# A nanobody on the aromatic face of a cold-shock protein

The starting design is a nanobody that lays its CDR3 loop across the exposed strands of a cold-shock protein from Actinomycetota, with CDR2 resting against a neighbouring loop. All structures and binding outcomes here come from computer prediction, and none has been measured in the lab.

The target sequence: MESGVVKWFNPEKGFGFIERESGGDVFVHFSDIKADGYRTLNEGEAVQFDVVEGDRGPKATNVTRQV

The starting nanobody: QVQLVESGGGLVQAGDSLRLSCAASGRTSGIGATGWFRQALGKEREFVAVIHLRSGRTYYTDSVKGRFTISRDNAKNTVYLQMNSLKPEDTAVYYCARYEIDTTYVFTGDEYYDYWGQGTQVTVSS

In silico complex, binder last:
């Protein structure tokens, strides 16, 4: 579980990037956002997430907004 | 603002090798990745391989793993697809494509790619 801030998110294409507190960016797809009725993020939002390292590189999963 | 030109296609026999080239011109940033897609007659375009231009991270569709190798020559702004042990099912028009998203994650969906070449035909006879 990591924390970070949404760098940007394109709601029309359904993806964006999170600036990790540990440094660097991680890709997020809308299907990996855990929000009832929400599938978007806003620039500057604080989020929590897991990072999965796969053959295609790091991806954020279980992304939730911090309240 | 980026133009992509494929070359190296042709007619070969099963078991042969062929190398495709994808030369980029125009205003290139060095950011993002270049990939190869292919479209066989009567089928939808499918992902083949991608290389992240700065890190060299590669990813391949399962059907070409161990036979195809994607590589880059950043000094020439060119990406290559070395295709070994070709099979008739590899017959398709091959397209190179590029996106300029600043991430080390590599995308396989064609919706992420902004620049496309015109394609080069590869035909593998049995």
């Amino acid at each position: 579980m990591e924390s970070g801030v949404v760098k940007w998110f394109n709601p029309e294409k359904g993806f964006g990037f999170i600036e990790r507190e540990s440094g660097g960016d991680v890709f997020v797809h809308f299907s990996d956002i855990k929000a009832d009725g929400y599938r978007t993020l806003n620039e500057g939002e604080a989020v929590q997430f897991d990072v999965v390292e796969g053959d295609r590189g790091p991806k954020a999963t279980n992304v939730t907004r911090q309240v | 603002q980026v133009q992509l030109v494929e070359s190296g296609g042709g007619l070969v026999q099963a078991g042969d090798s062929l190398r495709l080239s994808c030369a980029a011109s125009g205003r290139t940033s060095g950011i993002g990745a270049t990939g190869w897609f292919r479209q066989a007659l009567g089928k939808e375009r499918e992902f083949v391989a991608v290389i992240h231009l700065r890190s060299g991270r590669t990813y391949y569709t399962d059907s070409v793993k161990g036979r195809f190798t994607i590589s880059r020559d950043n000094a020439k702004n060119t990406v290559y697809l070395q295709m070994n042990s070709l099979k008739p099912e590899d017959t398709a028009v091959y397209y190179c494509a590029r996106y300029e998203i600043d991430t080390t994650y590599v995308f396989t969906g064609d919706e992420y790619y902004d620049y496309w070449g015109q394609g080069t035909q590869v035909t593998v006879s049995s």

Residues are numbered sequentially along each chain, not by an antibody scheme. The target offers a patch of phenylalanines, F15, F17 and F27, beside a loop that includes D55, R56 and G57. The binder's I101, T103, Y105, F107 and Y112 cover the patch, while its R57, Y59, V106 and T108 meet the loop. Each step makes one or two substitutions in the baseline, the best design so far.

## Along the CDR3 loop

What happens when T103->S and Y105->F are made together? The binder's T103 rests on the target's F17, and Y105 lies against the target's F27, R56, G57 and K59, with a hydrogen bond to R56. Predicted affinity is essentially unchanged, so the baseline stays. S103 still meets F17, and F105 keeps F27, R56 and G57 but loses K59 and the hydrogen bond. This suggests that the ring at 105 matters more than its hydroxyl.

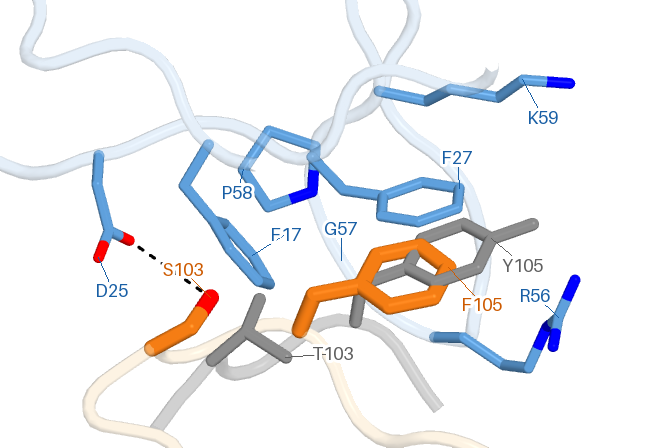
T103->S and Y105->F near the target's F17, F27 and R56, with old side chains in gray, new ones in orange and target residues in blue. Here and below, any dashes link polar atoms that lie close in one sampled model; the description keeps to bonds found in a majority of the models.

What does D114->Q do? The binder's aspartate only grazes the target's K13. Predicted affinity holds level, and the substitution is not kept. The neutral glutamine finds no lasting partner, so the fleeting charge contact probably contributes little in this design.

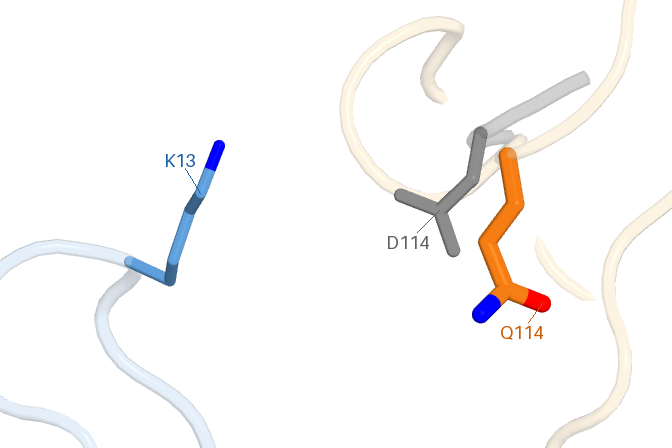
D114->Q beside the target's K13.

How about pairing T104->N with Y105->F? The binder's T104 brushes the target's R56 and P58, next to where Y105 spans F27 and the loop. There is no real change in predicted affinity, and the baseline stands. N104 settles against P58, while F105 keeps the tyrosine's neighbours without its hydrogen bond. Either both changes are minor or they offset each other.

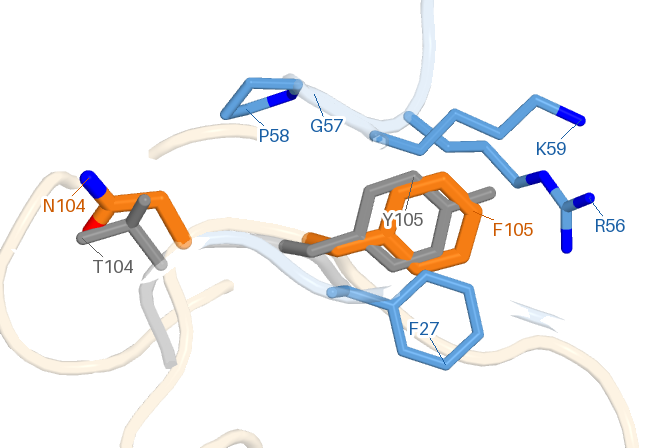
T104->N and Y105->F with the target's F27 and the stretch from R56 to K59.

## CDR2 and the rings of CDR3

What comes of Y59->N with F107->W? The binder's Y59 leans on the target's D55 and R56, and F107 on the target's F27. Predicted affinity decreases sharply, and the pair is dropped. The nanobody can no longer be placed reliably, so there are no new contacts to read. Asparagine may offer the loop too little surface, or tryptophan may be too bulky beside F27.

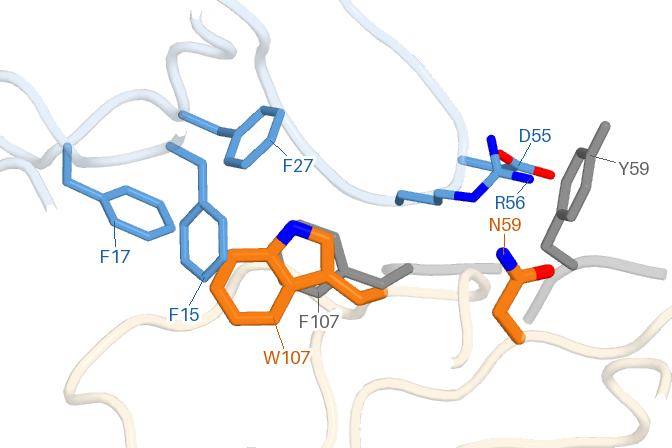
Y59->N and F107->W with the target's F15, F17, F27, D55 and R56.

And if R57->Y is combined with Y105->N? The binder's R57 forms a salt bridge with the target's E53 and lies along R56 and G57, which Y105 also touches on its way to F27. The result is a large decrease in predicted affinity, and neither is kept. The modelled complex becomes uncertain. Losing a charge pair and replacing a central ring with a small amide could each be responsible.

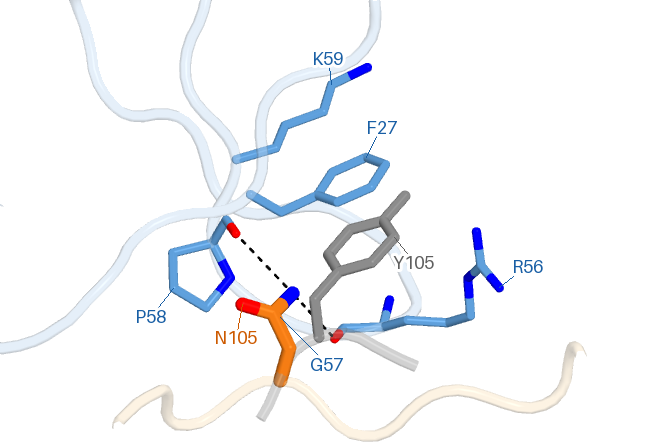
Y105->N among the target's F27, R56, G57, P58 and K59.

How does Y105->F fare alongside V106->G? Next to the binder's Y105 and its contacts with F27 and the target loop, V106 touches the target's R56 and forms a backbone-to-backbone hydrogen bond with it. Predicted affinity decreases, leaving the baseline in place, and no dependable binding arrangement emerges. Since Y105->F is tolerated in two other pairs, suspicion falls on the glycine, though it is not tested alone. Glycine can still make a backbone hydrogen bond, but it removes the side chain and may loosen the loop.

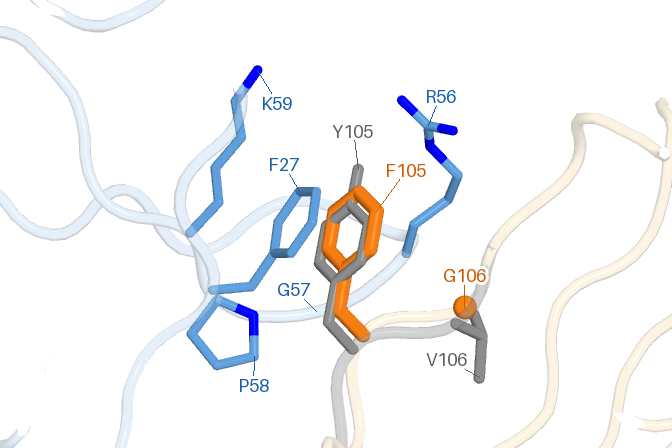
Y105->F and V106->G near the target's F27, R56 and G57.

What about R57->A together with Y112->Q? The binder's R57 pairs with the target's E53 and touches its loop, while Y112 rests on the target's F15. Predicted affinity decreases, and both are set aside. The position of the nanobody is now in doubt. A salt bridge and an aromatic contact are removed at once, so their costs cannot be separated.

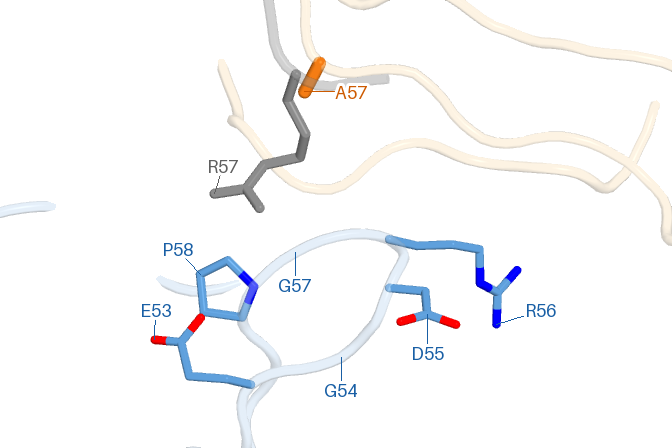
R57->A beside the target's loop from E53 to P58.

What does Y112->F do by itself? The binder's tyrosine sits against the target's F15. Predicted affinity stays about where it was, and the baseline keeps Y112. Phenylalanine makes the same contact, so the ring appears to do the work, with little help from the hydroxyl.

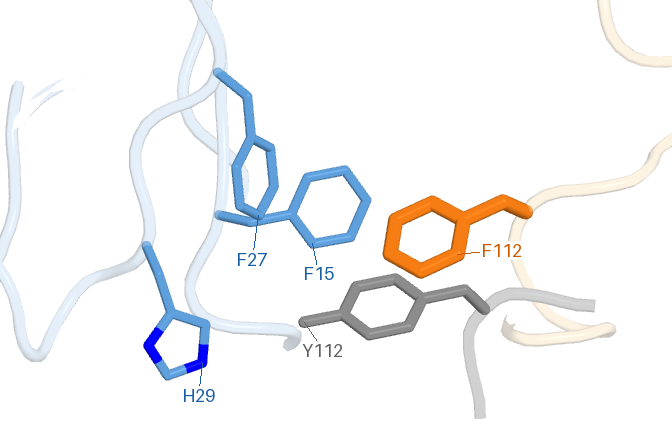
Y112->F with the target's F15, F27 and H29.

Where do R57->S and F107->Y lead? The binder's R57 holds the salt bridge to the target's E53, and F107 presses against the target's F27. Predicted affinity decreases steeply, so the pair is discarded. With no trustworthy model of the complex, the reason is a guess: serine lacks arginine's charge and reach, and tyrosine brings a polar group to a greasy surface.

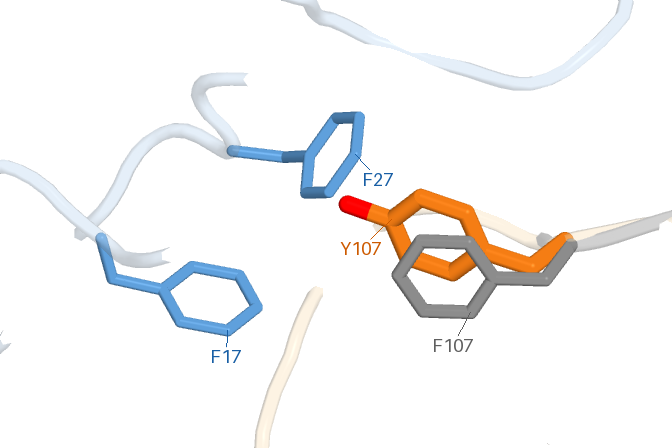
F107->Y, laid onto the earlier design's pose, near the target's F17 and F27.

## Around the target's F27 and R56

What is the effect of Y105->I alone? The binder's tyrosine bridges the target's F27 and the loop residues R56, G57 and K59. Predicted affinity decreases, and tyrosine stays. The isoleucine variant has no well-defined position on the target. Given that phenylalanine can be tolerated here, being hydrophobic is apparently not enough, and the site seems to favor a flat ring over a branched chain.

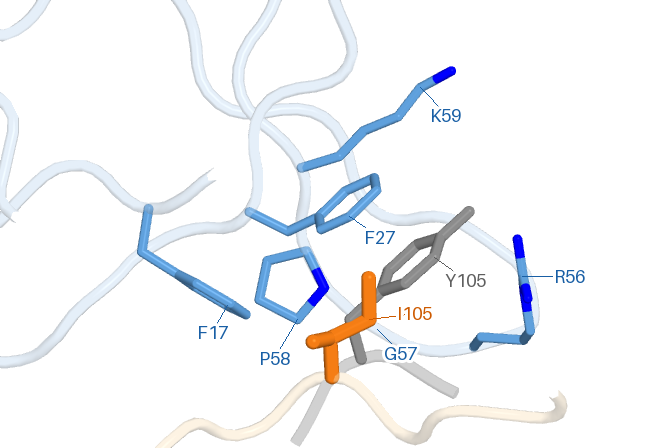
Y105->I with the target's F17, F27 and residues R56 to K59.

How does Y105->E compare? Two of the target residues touched by the binder's tyrosine, R56 and K59, are positively charged, while F27 and G57 are not. Predicted affinity decreases by a wide margin, and the glutamate is rejected. No reliable complex is modelled. Any attraction to the basic residues probably fails to pay for losing the ring and burying a charge against F27.

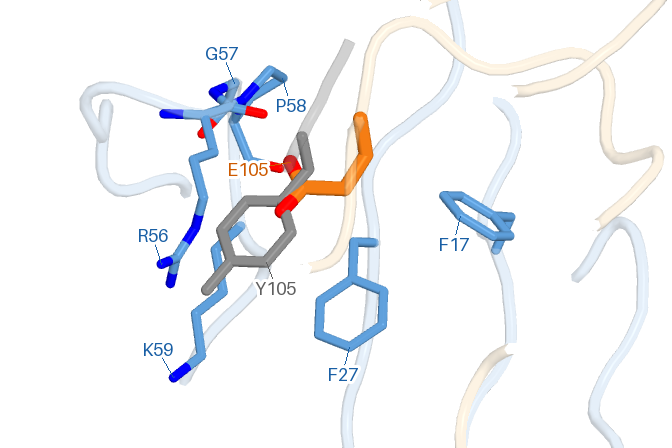
Y105->E with the target's F17, F27, R56 and K59.

What follows from Y59->K plus T108->D? The binder's Y59 lies on the target's D55 and R56, and T108 hydrogen bonds to that same arginine. Predicted affinity decreases, the placement becomes unreliable, and the baseline is retained. On paper the new lysine could pair with D55 and the aspartate with R56. But the lysine would also sit near R56, and exposed charge pairs may not replace a ring's packing and an existing hydrogen bond.

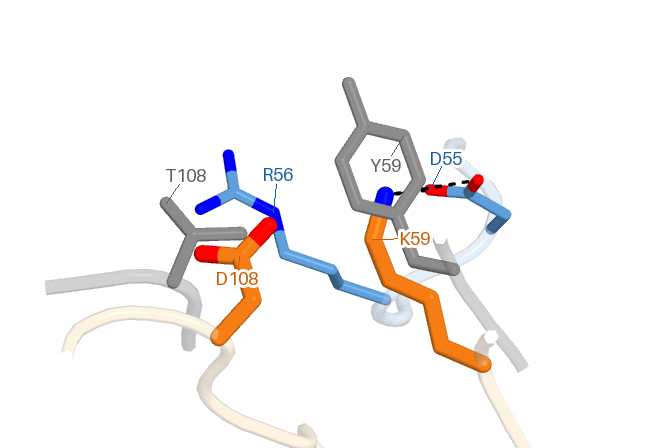
Y59->K and T108->D around the target's D55 and R56.

What does F107->Y do without a partner? The binder's phenylalanine contacts the target's F27. Predicted affinity decreases, so F107 remains. The complex is again too uncertain to read, but the only difference is a hydroxyl, which may lack room or a polar partner. The larger drop when R57->S accompanies it suggests that the binder's R57 contributes as well.

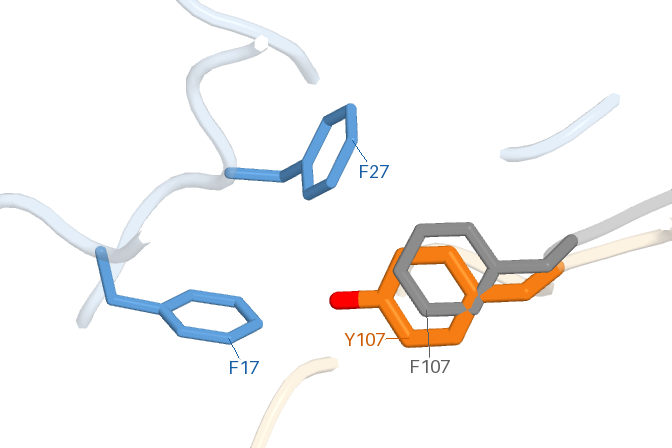
F107->Y next to the target's F17 and F27.

## The rim of the site and the F15–F17 patch

What happens with H52->F and T104->N? The binder's H52, in CDR2, has no stable contact with the target, and T104 only skims the target's R56 and P58. Predicted affinity increases greatly, and this pair becomes the new baseline. F52 still stays off the target and N104 just brushes R56, but other contacts shift.

The binder's R57 stops lying along the target's R56 and G57 and hydrogen bonds to the backbone of D55. The binder's Y59 also gains a hydrogen bond to D55, Y112 reaches the target's F27, and Y105 loses its hydrogen bond to R56. The substituted residues' own contacts do not explain the gain, which may come from reshaping the binder's loops. T104->N makes no apparent difference when paired with Y105->F, but neither of the present substitutions is tested alone, so the credit stays with the pair.

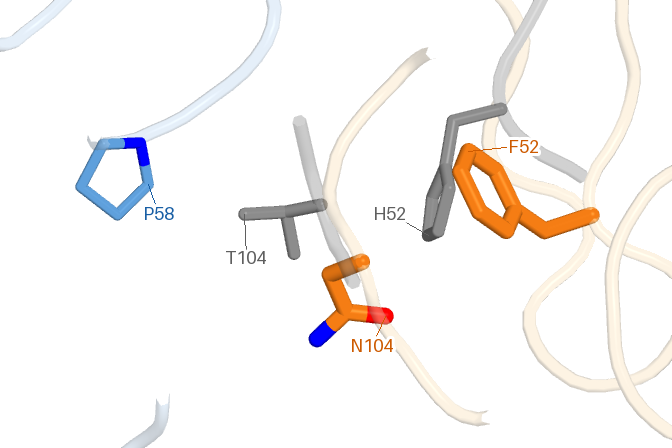
H52->F and T104->N, shown with the target's P58.

What does I101->F do on this new baseline? The binder's isoleucine rests on the target's F15 and F17. Predicted affinity decreases, and the variant is not adopted. Yet the new ring keeps both contacts and adds the target's W8, and the binder's Y105 regains its hydrogen bond to R56. The contacts do not account for the loss, although the larger side chain might strain the surrounding loop.

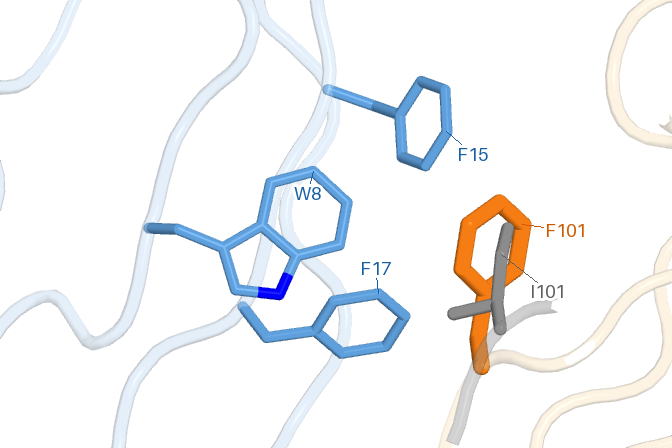
I101->F against the target's W8, F15 and F17.

And what if I101->F comes with T103->S? The binder's I101 touches the target's F15 and F17, and T103 shares F17 with it. Predicted affinity increases, and both substitutions join the baseline. F101 again spans W8, F15 and F17, and S103 stays on F17. The binder's N104 now rests on the target's P58 and hydrogen bonds to the backbone of D25, though the binder's D102 moves close to the like charge of D25.

Only a methyl group at 103 separates this variant from the previous one. Removing it plausibly gives the loop room to accommodate the ring at 101. Since T103->S brings no gain in its earlier pairing with Y105->F, its value seems to depend on context.

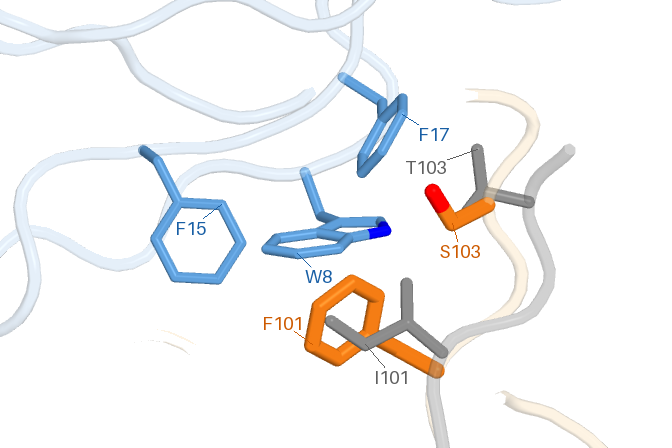
I101->F and T103->S over the target's W8, F15 and F17.

What is the effect of Y99->F? This tyrosine, near the base of the binder's CDR3, makes no persistent contact with the target. Predicted affinity increases, and the substitution is carried forward. F99 does not engage the target either, but the binder's R57 gains a hydrogen bond to the backbone of the target's R56. The effect is presumably indirect, perhaps through how the binder's loops fit together.

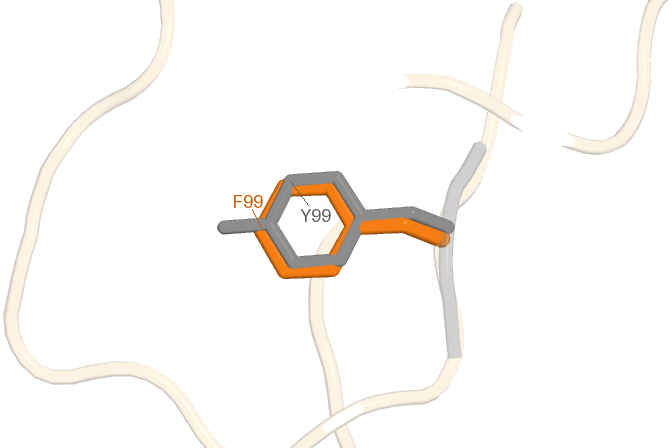
Y99->F, with no target residue close enough to be drawn.

## What this target wants

The best design overall carries H52->F, Y99->F, I101->F, T103->S and T104->N. Its predicted affinity is far higher than the starting design's, and its interface is modelled with confidence.

The final sequence: QVQLVESGGGLVQAGDSLRLSCAASGRTSGIGATGWFRQALGKEREFVAVIFLRSGRTYYTDSVKGRFTISRDNAKNTVYLQMNSLKPEDTAVYYCARFEFDSNYVFTGDEYYDYWGQGTQVTVSS

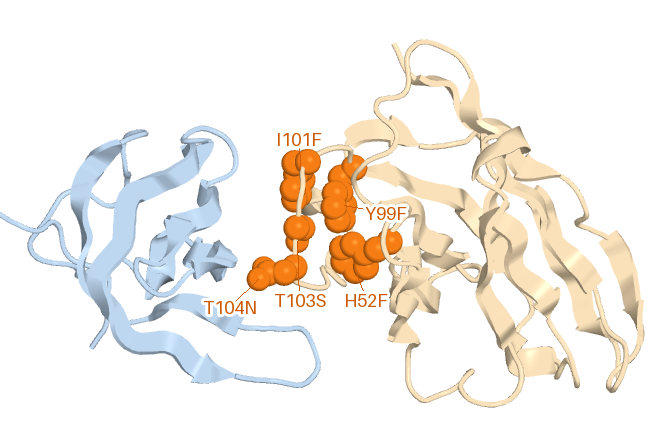
The final complex, with the target in pale blue, the binder in pale orange and the side chains that differ from the start as orange spheres.

The predictions favor aromatic rings over the target's aromatic face. The binder's F101 covers W8, F15 and F17, but is favored only alongside the small S103. F107 meets F15, F17 and F27 and is best left as phenylalanine. Position 105 links F27 to the target's loop, and 112 rests on F15 and F27. On the starting design, both can take tyrosine or phenylalanine.

At the target's D55–R56 loop, the predictions favor keeping the hydrogen bonds from the binder's R57, Y59, V106 and T108, though these positions are only ever changed in pairs. At the edges of the final model, the binder's N104 bonds to the backbone of the target's D25, and D114 forms a salt bridge with the target's K13. Away from the target, the favored design has phenylalanine at 99, and at 52 in company with N104.

The predictions argue against replacing the ring at 105 with a branched or charged side chain, adding a hydroxyl at 107, or enlarging 101 while 103 remains threonine. Nor do they reward the charges introduced next to oppositely charged target residues. They favor preserving the aromatic core and adjusting the residues that support it.